# Mutations in a minibinder against a putative Fis-like DNA-binding protein

The target was a putative Fis-like DNA-binding protein from Gammaproteobacteria.

Target sequence: MDVPSFEQEQSGEPASSGNLASGCVLAESVRNALDQYFETLDGQSSHDLYALVMNEVERPLLACVLERCNGNQSRAAALLGLNRATLRKKLRAHGLISENGHGNGNGAQR

Starting binder sequence: SNRMEKEFEELVAELEKIAEEIGNEKAKESVESIKEAFEKTGDPVYAQYSLLHARIYLKLLKNLKENQ

All structures and effects on binding were computed predictions, presumably reasonable as estimates but never measured.

## p.Lys26Asn, p.Ser33Met and p.Lys59Leu

The first design changed three binder residues. In helix 2, Lys26 had rested against target Glu39, and Ser33 had grazed target Gln36. In helix 3, Lys59 had touched target Leu52 and Glu56, close to the like charge of target Arg59. The design ranked lower than the starting binder, which remained the incumbent, the best design so far. No reliable complex emerged, so the mutation responsible could not be identified.

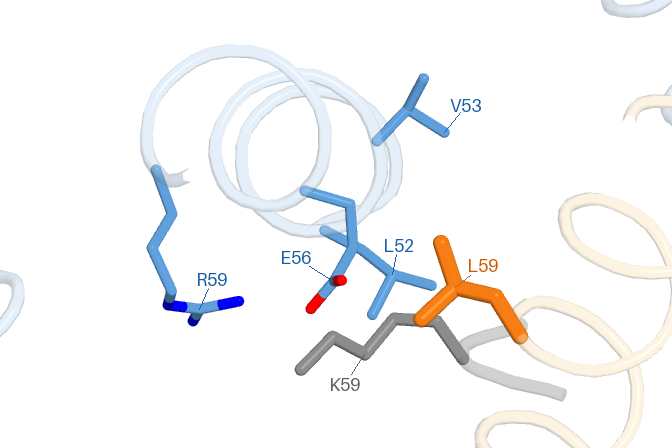
The p.Lys59Leu site, with the old side chain in gray, the new one in orange, and target Leu52, Val53, Glu56 and Arg59 in blue. Throughout, dashed lines are the polar contacts of just the one model drawn; only those that persist from model to model count as bonds in the text.

## p.Asn63His

Histidine replaced binder Asn63, which lay against target Leu52 from late in helix 3. Predicted binding was essentially unchanged, and the incumbent stayed. The histidine kept that contact, touched target His47 and hydrogen-bonded to its backbone, without evident benefit.

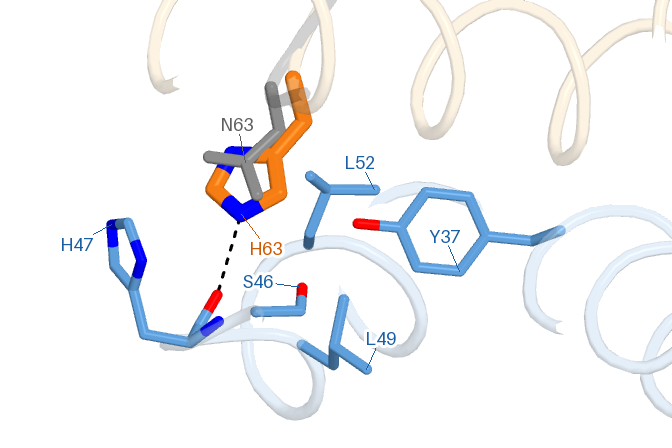
The p.Asn63His site beside target His47 and Leu52.

## p.Ser30Asn, p.His53Ser and p.Asn63Tyr

Binder Ser30, in helix 2, had touched target Gln36. Binder His53, in helix 3, had hydrogen-bonded to the same glutamine and contacted target Asn32 and Ala33, while Asn63 had met target Leu52. Replacing all three was predicted to weaken binding. The binder could not be placed with confidence; serine may have been too short to do the histidine's work, but its effect was not isolated.

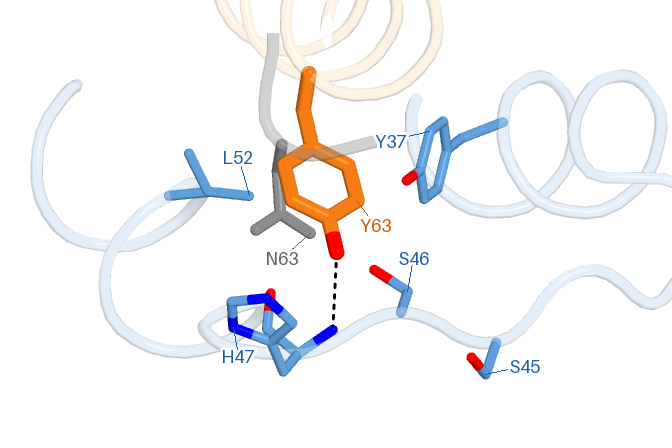
The p.Asn63Tyr site with target Tyr37, His47 and Leu52.

## p.Ala27Asn, p.Ile56Met and p.Leu64Met

In the binder's helix 2, Ala27 had brushed target Thr40. In helix 3, Ile56 had nestled against target Val30, Ala33 and Glu56, and Leu64 against target Leu41. The triple mutant was expected to be a weaker binder. Its position on the target was too uncertain for contacts to explain why.

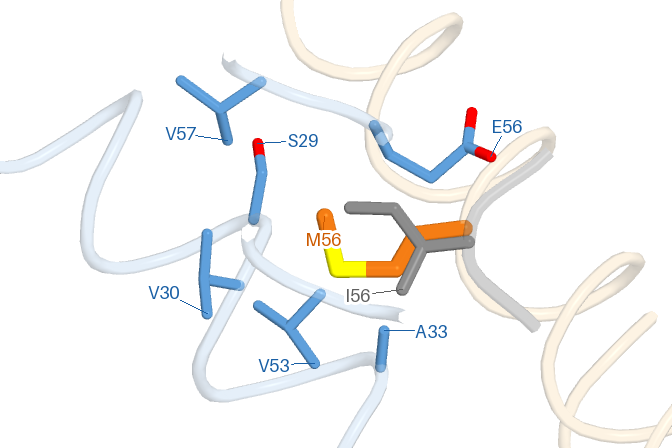
The p.Ile56Met site among target Val30, Ala33, Val53 and Glu56.

## p.Lys59Arg

Binder Lys59, lying across target Leu52 and Glu56, became arginine. The design ranked level with the incumbent and was not kept. Arginine retained both contacts and formed a salt bridge with Glu56, but its continued closeness to target Arg59 may have limited any gain.

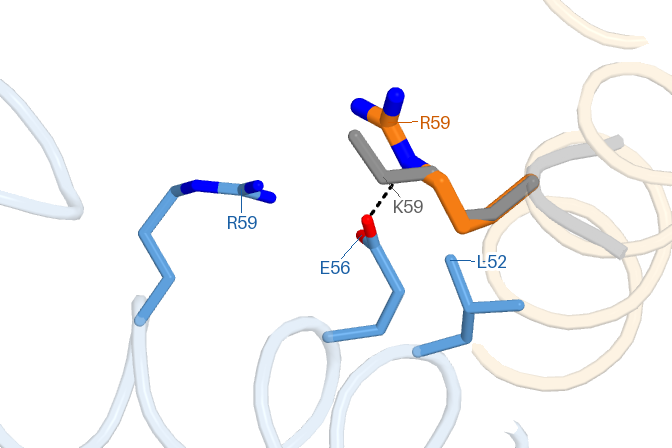
The p.Lys59Arg site facing target Leu52, Glu56 and Arg59.

## p.Tyr46Gln

Early in helix 3, binder Tyr46 had made no consistent contact with the target. Substituting glutamine was predicted to leave binding much as it was, and tyrosine stayed. Glutamine found no steady partner either, which probably explained the indifference.

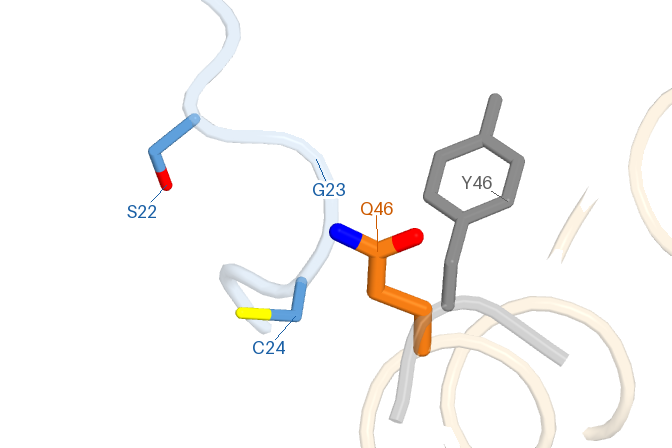
The p.Tyr46Gln site with target Ser22, Gly23 and Cys24.

## p.Asn24Trp

Tryptophan replaced Asn24, a binder loop residue that had touched target Thr40 and hydrogen-bonded to its backbone. The mutation was predicted to diminish binding sharply. No dependable bound arrangement was found; the rigid indole ring may have been unable to fit while preserving the hydrogen bond.

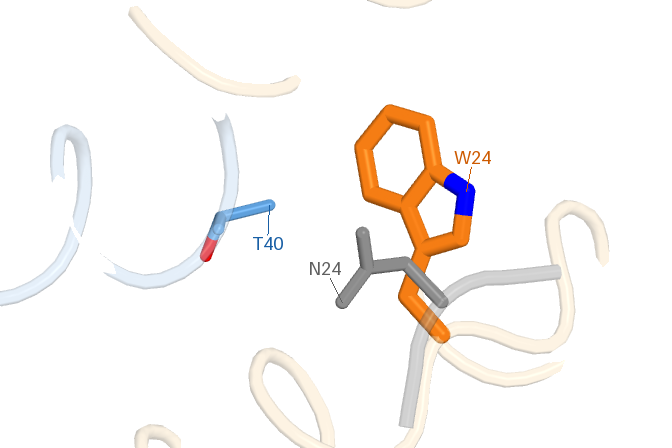
The p.Asn24Trp site next to target Thr40.

## p.Tyr57Trp

Binder Tyr57, in helix 3, had leaned on target Gln36 and Tyr37 and hydrogen-bonded to target Thr40. With tryptophan there, the design ranked far lower. The complex could not be modelled reliably, but a fused double ring was plausibly too bulky for this stretch of the target helix.

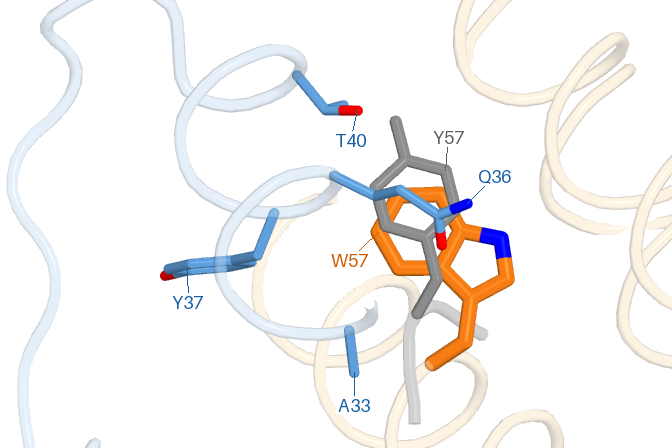
The p.Tyr57Trp site with target Gln36, Tyr37 and Thr40.

## p.Tyr49Gly

This mutation removed the side chain of binder Tyr49 in helix 3. Its ring had touched target Val25, while its backbone hydrogen-bonded to target Ser29. The design was expected to be a much stronger binder and became the incumbent.

The backbone bond survived, binder Val45 and Tyr46 now reached target Val25, and binder His53 reached target Ser29. Although glycine usually destabilizes a helix, removing the ring probably let the two helices settle closer together.

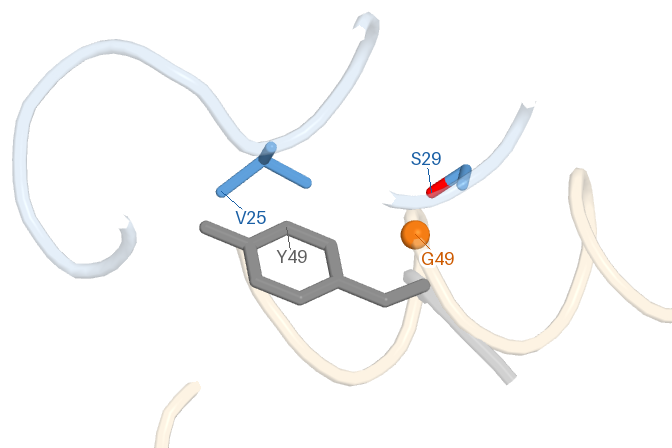
The p.Tyr49Gly site opposite target Val25 and Ser29.

## p.Asn24Arg, p.Lys59Arg and p.Asn63His

In the new incumbent, Asn24 bonded to the backbone of target Thr40, and Lys59 touched target Leu52 and Glu56. Binder Asn63 contacted target Leu52 and now also bonded to the backbone of target His47. Together, the three mutations were predicted to boost binding, and all were carried forward with Gly49.

Arg24 hydrogen-bonded to target Gln44 and to the backbones of target Thr40 and Leu41. Binder Arg59 and His63 kept their predecessors' packing partners, while binder Leu60 and Leu64 lost touch with target Leu52 and Leu41, respectively. The reach and multiple hydrogen-bond donors of Arg24 offered a plausible explanation, but that mutation was never tested alone.

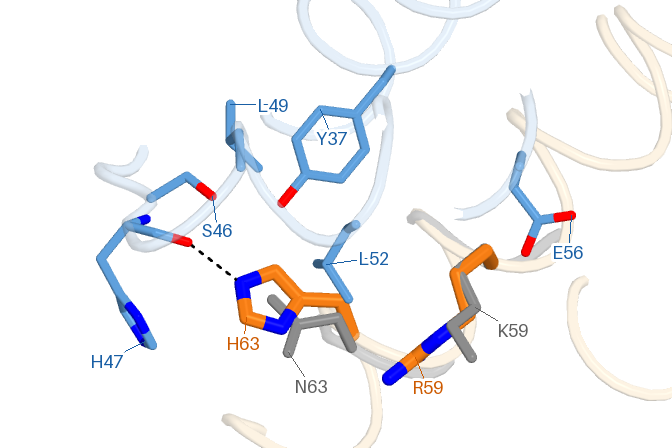
The p.Asn63His and p.Lys59Arg sites with target His47, Leu52 and Glu56.

## p.Tyr57Phe

Phenylalanine removed the hydroxyl through which binder Tyr57 bonded to target Thr40. The ranking hardly moved, and tyrosine was retained. The ring still met target Gln36 and Tyr37, although the hydrogen bond disappeared and binder Ile34 lost contact with Gln36. Ring packing thus seemed to matter more than the hydroxyl.

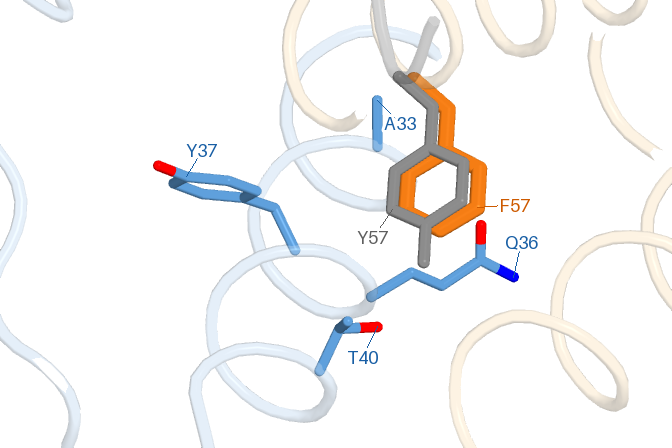
The p.Tyr57Phe site beside target Gln36, Tyr37 and Thr40.

## p.Ile56Met

Binder Ile56, seated against target Val30, Ala33 and Glu56, was now changed to methionine alone. This was predicted to weaken binding greatly. Yet methionine kept those partners and added target Val53, and neighbouring residues gained interactions, including a salt bridge from binder Arg59 to target Glu56. The contacts did not explain the loss; perhaps branched isoleucine fitted better than a longer, more flexible chain.

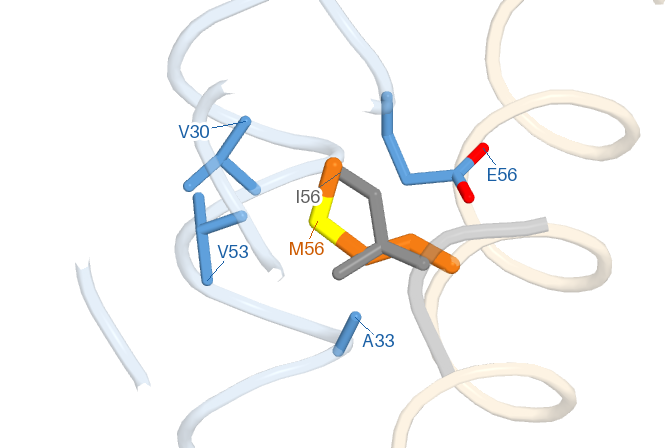
The p.Ile56Met site with target Val30, Ala33, Val53 and Glu56.

## p.Gly49Phe, p.His53Gln and p.His63Asn

Binder Gly49, His53 and His63 had hydrogen-bonded to target Ser29, Gln36 and the His47 backbone, respectively. Mutating all three gave a design expected to be a far weaker binder. Gln53 and Asn63 reproduced the histidines' contacts, while Phe49 kept the backbone bond and touched target Val25 and Leu26. Binder Val45 lost contact with Val25. Renewed bulk at position 49 was the likeliest cause, though the other mutations could have contributed.

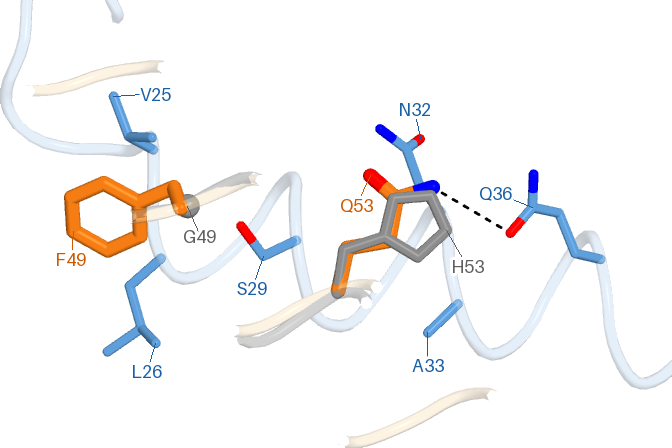
The p.His53Gln and p.Gly49Phe sites along target Val25, Leu26, Ser29 and Gln36.

## p.His63Thr

Threonine replaced binder His63, which had touched target Leu52 and bonded to the backbone of target His47. The design ranked lower. Threonine kept the leucine contact but lost the hydrogen bond, probably because it could not reach the target loop. Gains elsewhere, including a salt bridge from binder Arg59 to target Glu56, apparently did not compensate.

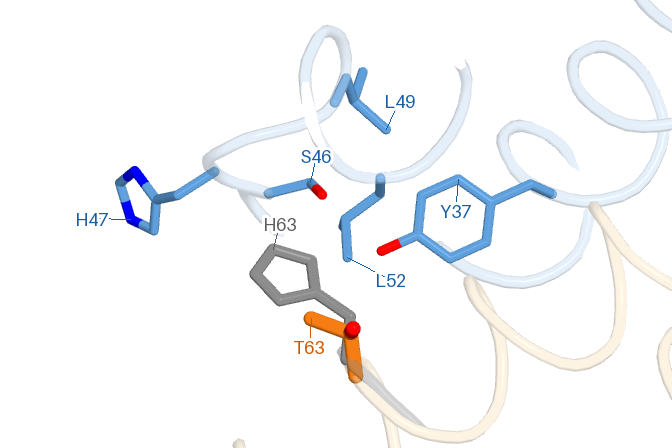
The p.His63Thr site near target His47 and Leu52.

## p.Leu60Phe

Binder Leu60, in helix 3, had rested on target Tyr37. Phenylalanine there was predicted to diminish binding. The ring kept that contact and added target Ala33, Leu34, Leu49, Leu52 and Val53, so the broader contact may have reflected crowding of this hydrophobic patch.

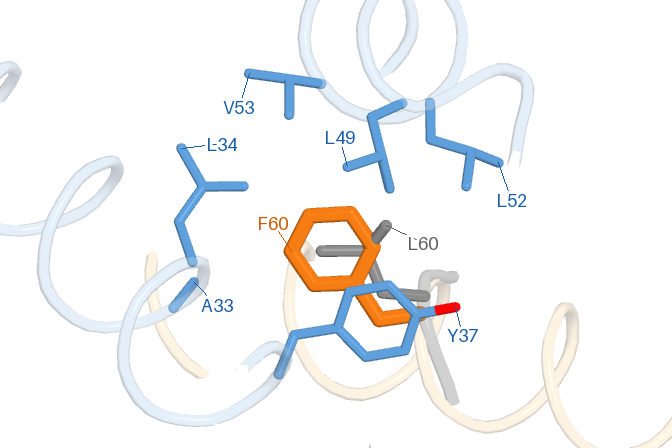
The p.Leu60Phe site among target Leu34, Tyr37, Leu49 and Leu52.

## p.Leu52Met

The binder's own Leu52, in helix 3, had contacted target Ser29. With methionine, the design was expected to bind about as well, and it was not adopted. Methionine touched the same serine, suggesting a position with loose demands on shape.

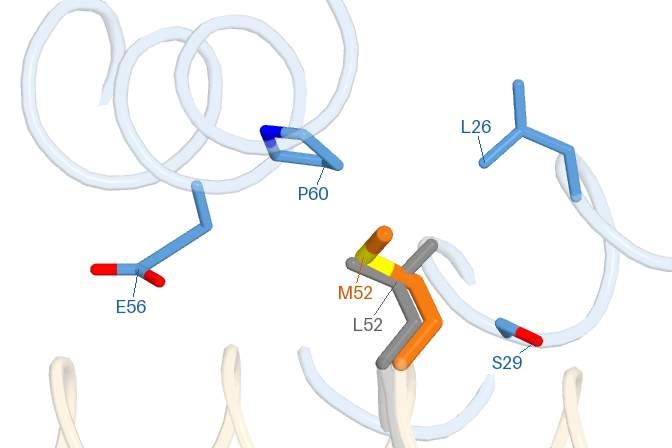
The p.Leu52Met site with target Leu26, Ser29, Glu56 and Pro60.

## p.Tyr46Val, p.Leu52Val and p.Asn67Met

Binder Tyr46 had touched target Val25, binder Leu52 had touched target Ser29, and Asn67, at the end of helix 3, had hydrogen-bonded to target His47. The triple mutant ranked alongside the incumbent without replacing it. Val46 had no steady partner, Val52 still met Ser29, and Met67 exchanged the hydrogen bond for contact with target Ser46. New interactions, including a salt bridge between binder Lys26 and target Asp42, may have balanced the losses.

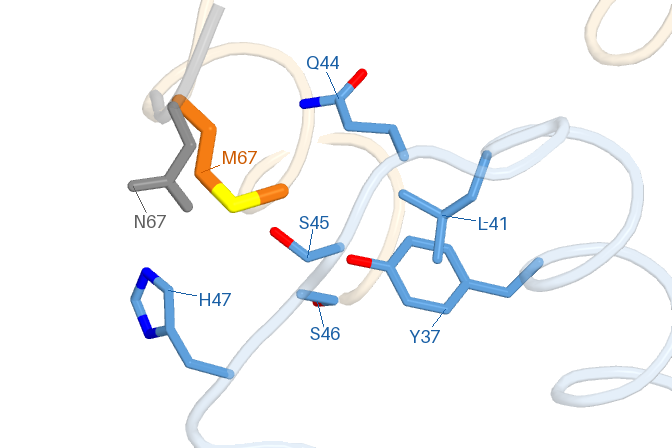
The p.Asn67Met site beside target Ser46 and His47.

## p.Ser33Asn, p.Tyr57Phe and p.His63Ile

Binder Ser33 had skimmed target Gln36, while Tyr57 and His63 had hydrogen-bonded to target Thr40 and the target His47 backbone, respectively. The combination was predicted to weaken binding severely. Asn33 remained peripheral, and Phe57 and Ile63 still packed against the target but lost both hydrogen bonds. Since p.Tyr57Phe alone had been neutral, suspicion fell on position 63, although a joint effect remained possible.

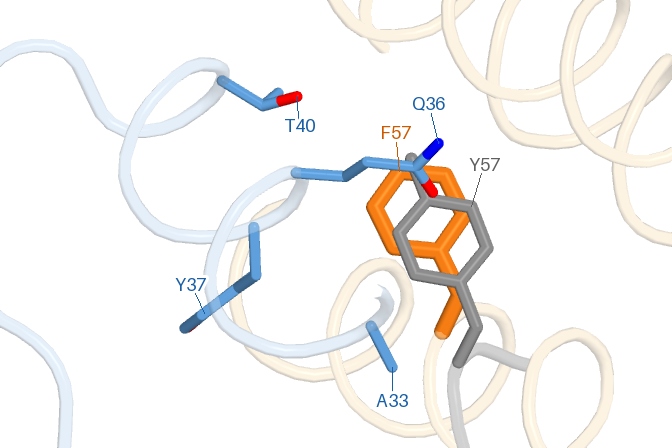
The p.Tyr57Phe site with target Ala33, Gln36, Tyr37 and Thr40.

## The resulting design and the target's preferences

The best design carried p.Asn24Arg, p.Tyr49Gly, p.Lys59Arg and p.Asn63His. It ranked far higher than the starting binder, and its interface was predicted with confidence.

Final binder sequence: SNRMEKEFEELVAELEKIAEEIGREKAKESVESIKEAFEKTGDPVYAQGSLLHARIYLRLLKHLKENQ

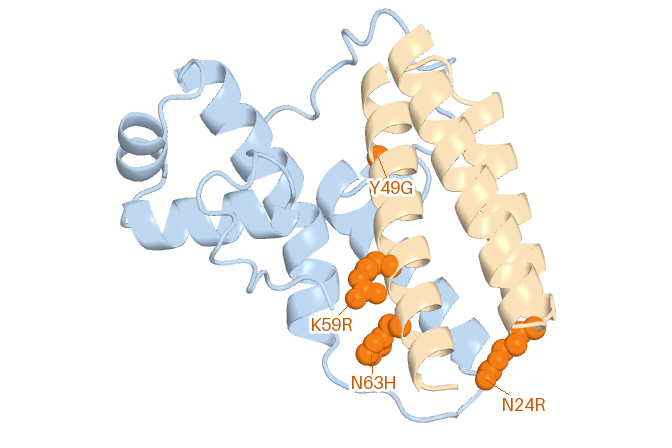
The final complex, with the target in pale blue, the binder in pale orange and side chains that differ from the start as orange spheres.

The predictions favored a binder whose helix 3 lay closely along the target helix from Val25 to Thr40. On the binder, this meant glycine at 49, branched isoleucine at 56, a single aromatic ring at 57 and leucine at 60, with His53 hydrogen-bonding to target Gln36. They also appeared to favor polar side chains able to reach the target backbone, such as arginine at 24 and histidine or asparagine at 63. Binder positions 46, 52 and 67 seemed more tolerant, and 59 accepted lysine or arginine.

The predictions argued against tryptophan at binder positions 24 and 57, an aromatic ring at 49, methionine at 56, phenylalanine at 60, and threonine or probably isoleucine at 63. Added contacts alone were a poor guide: the largest predicted gain came from removing a side chain.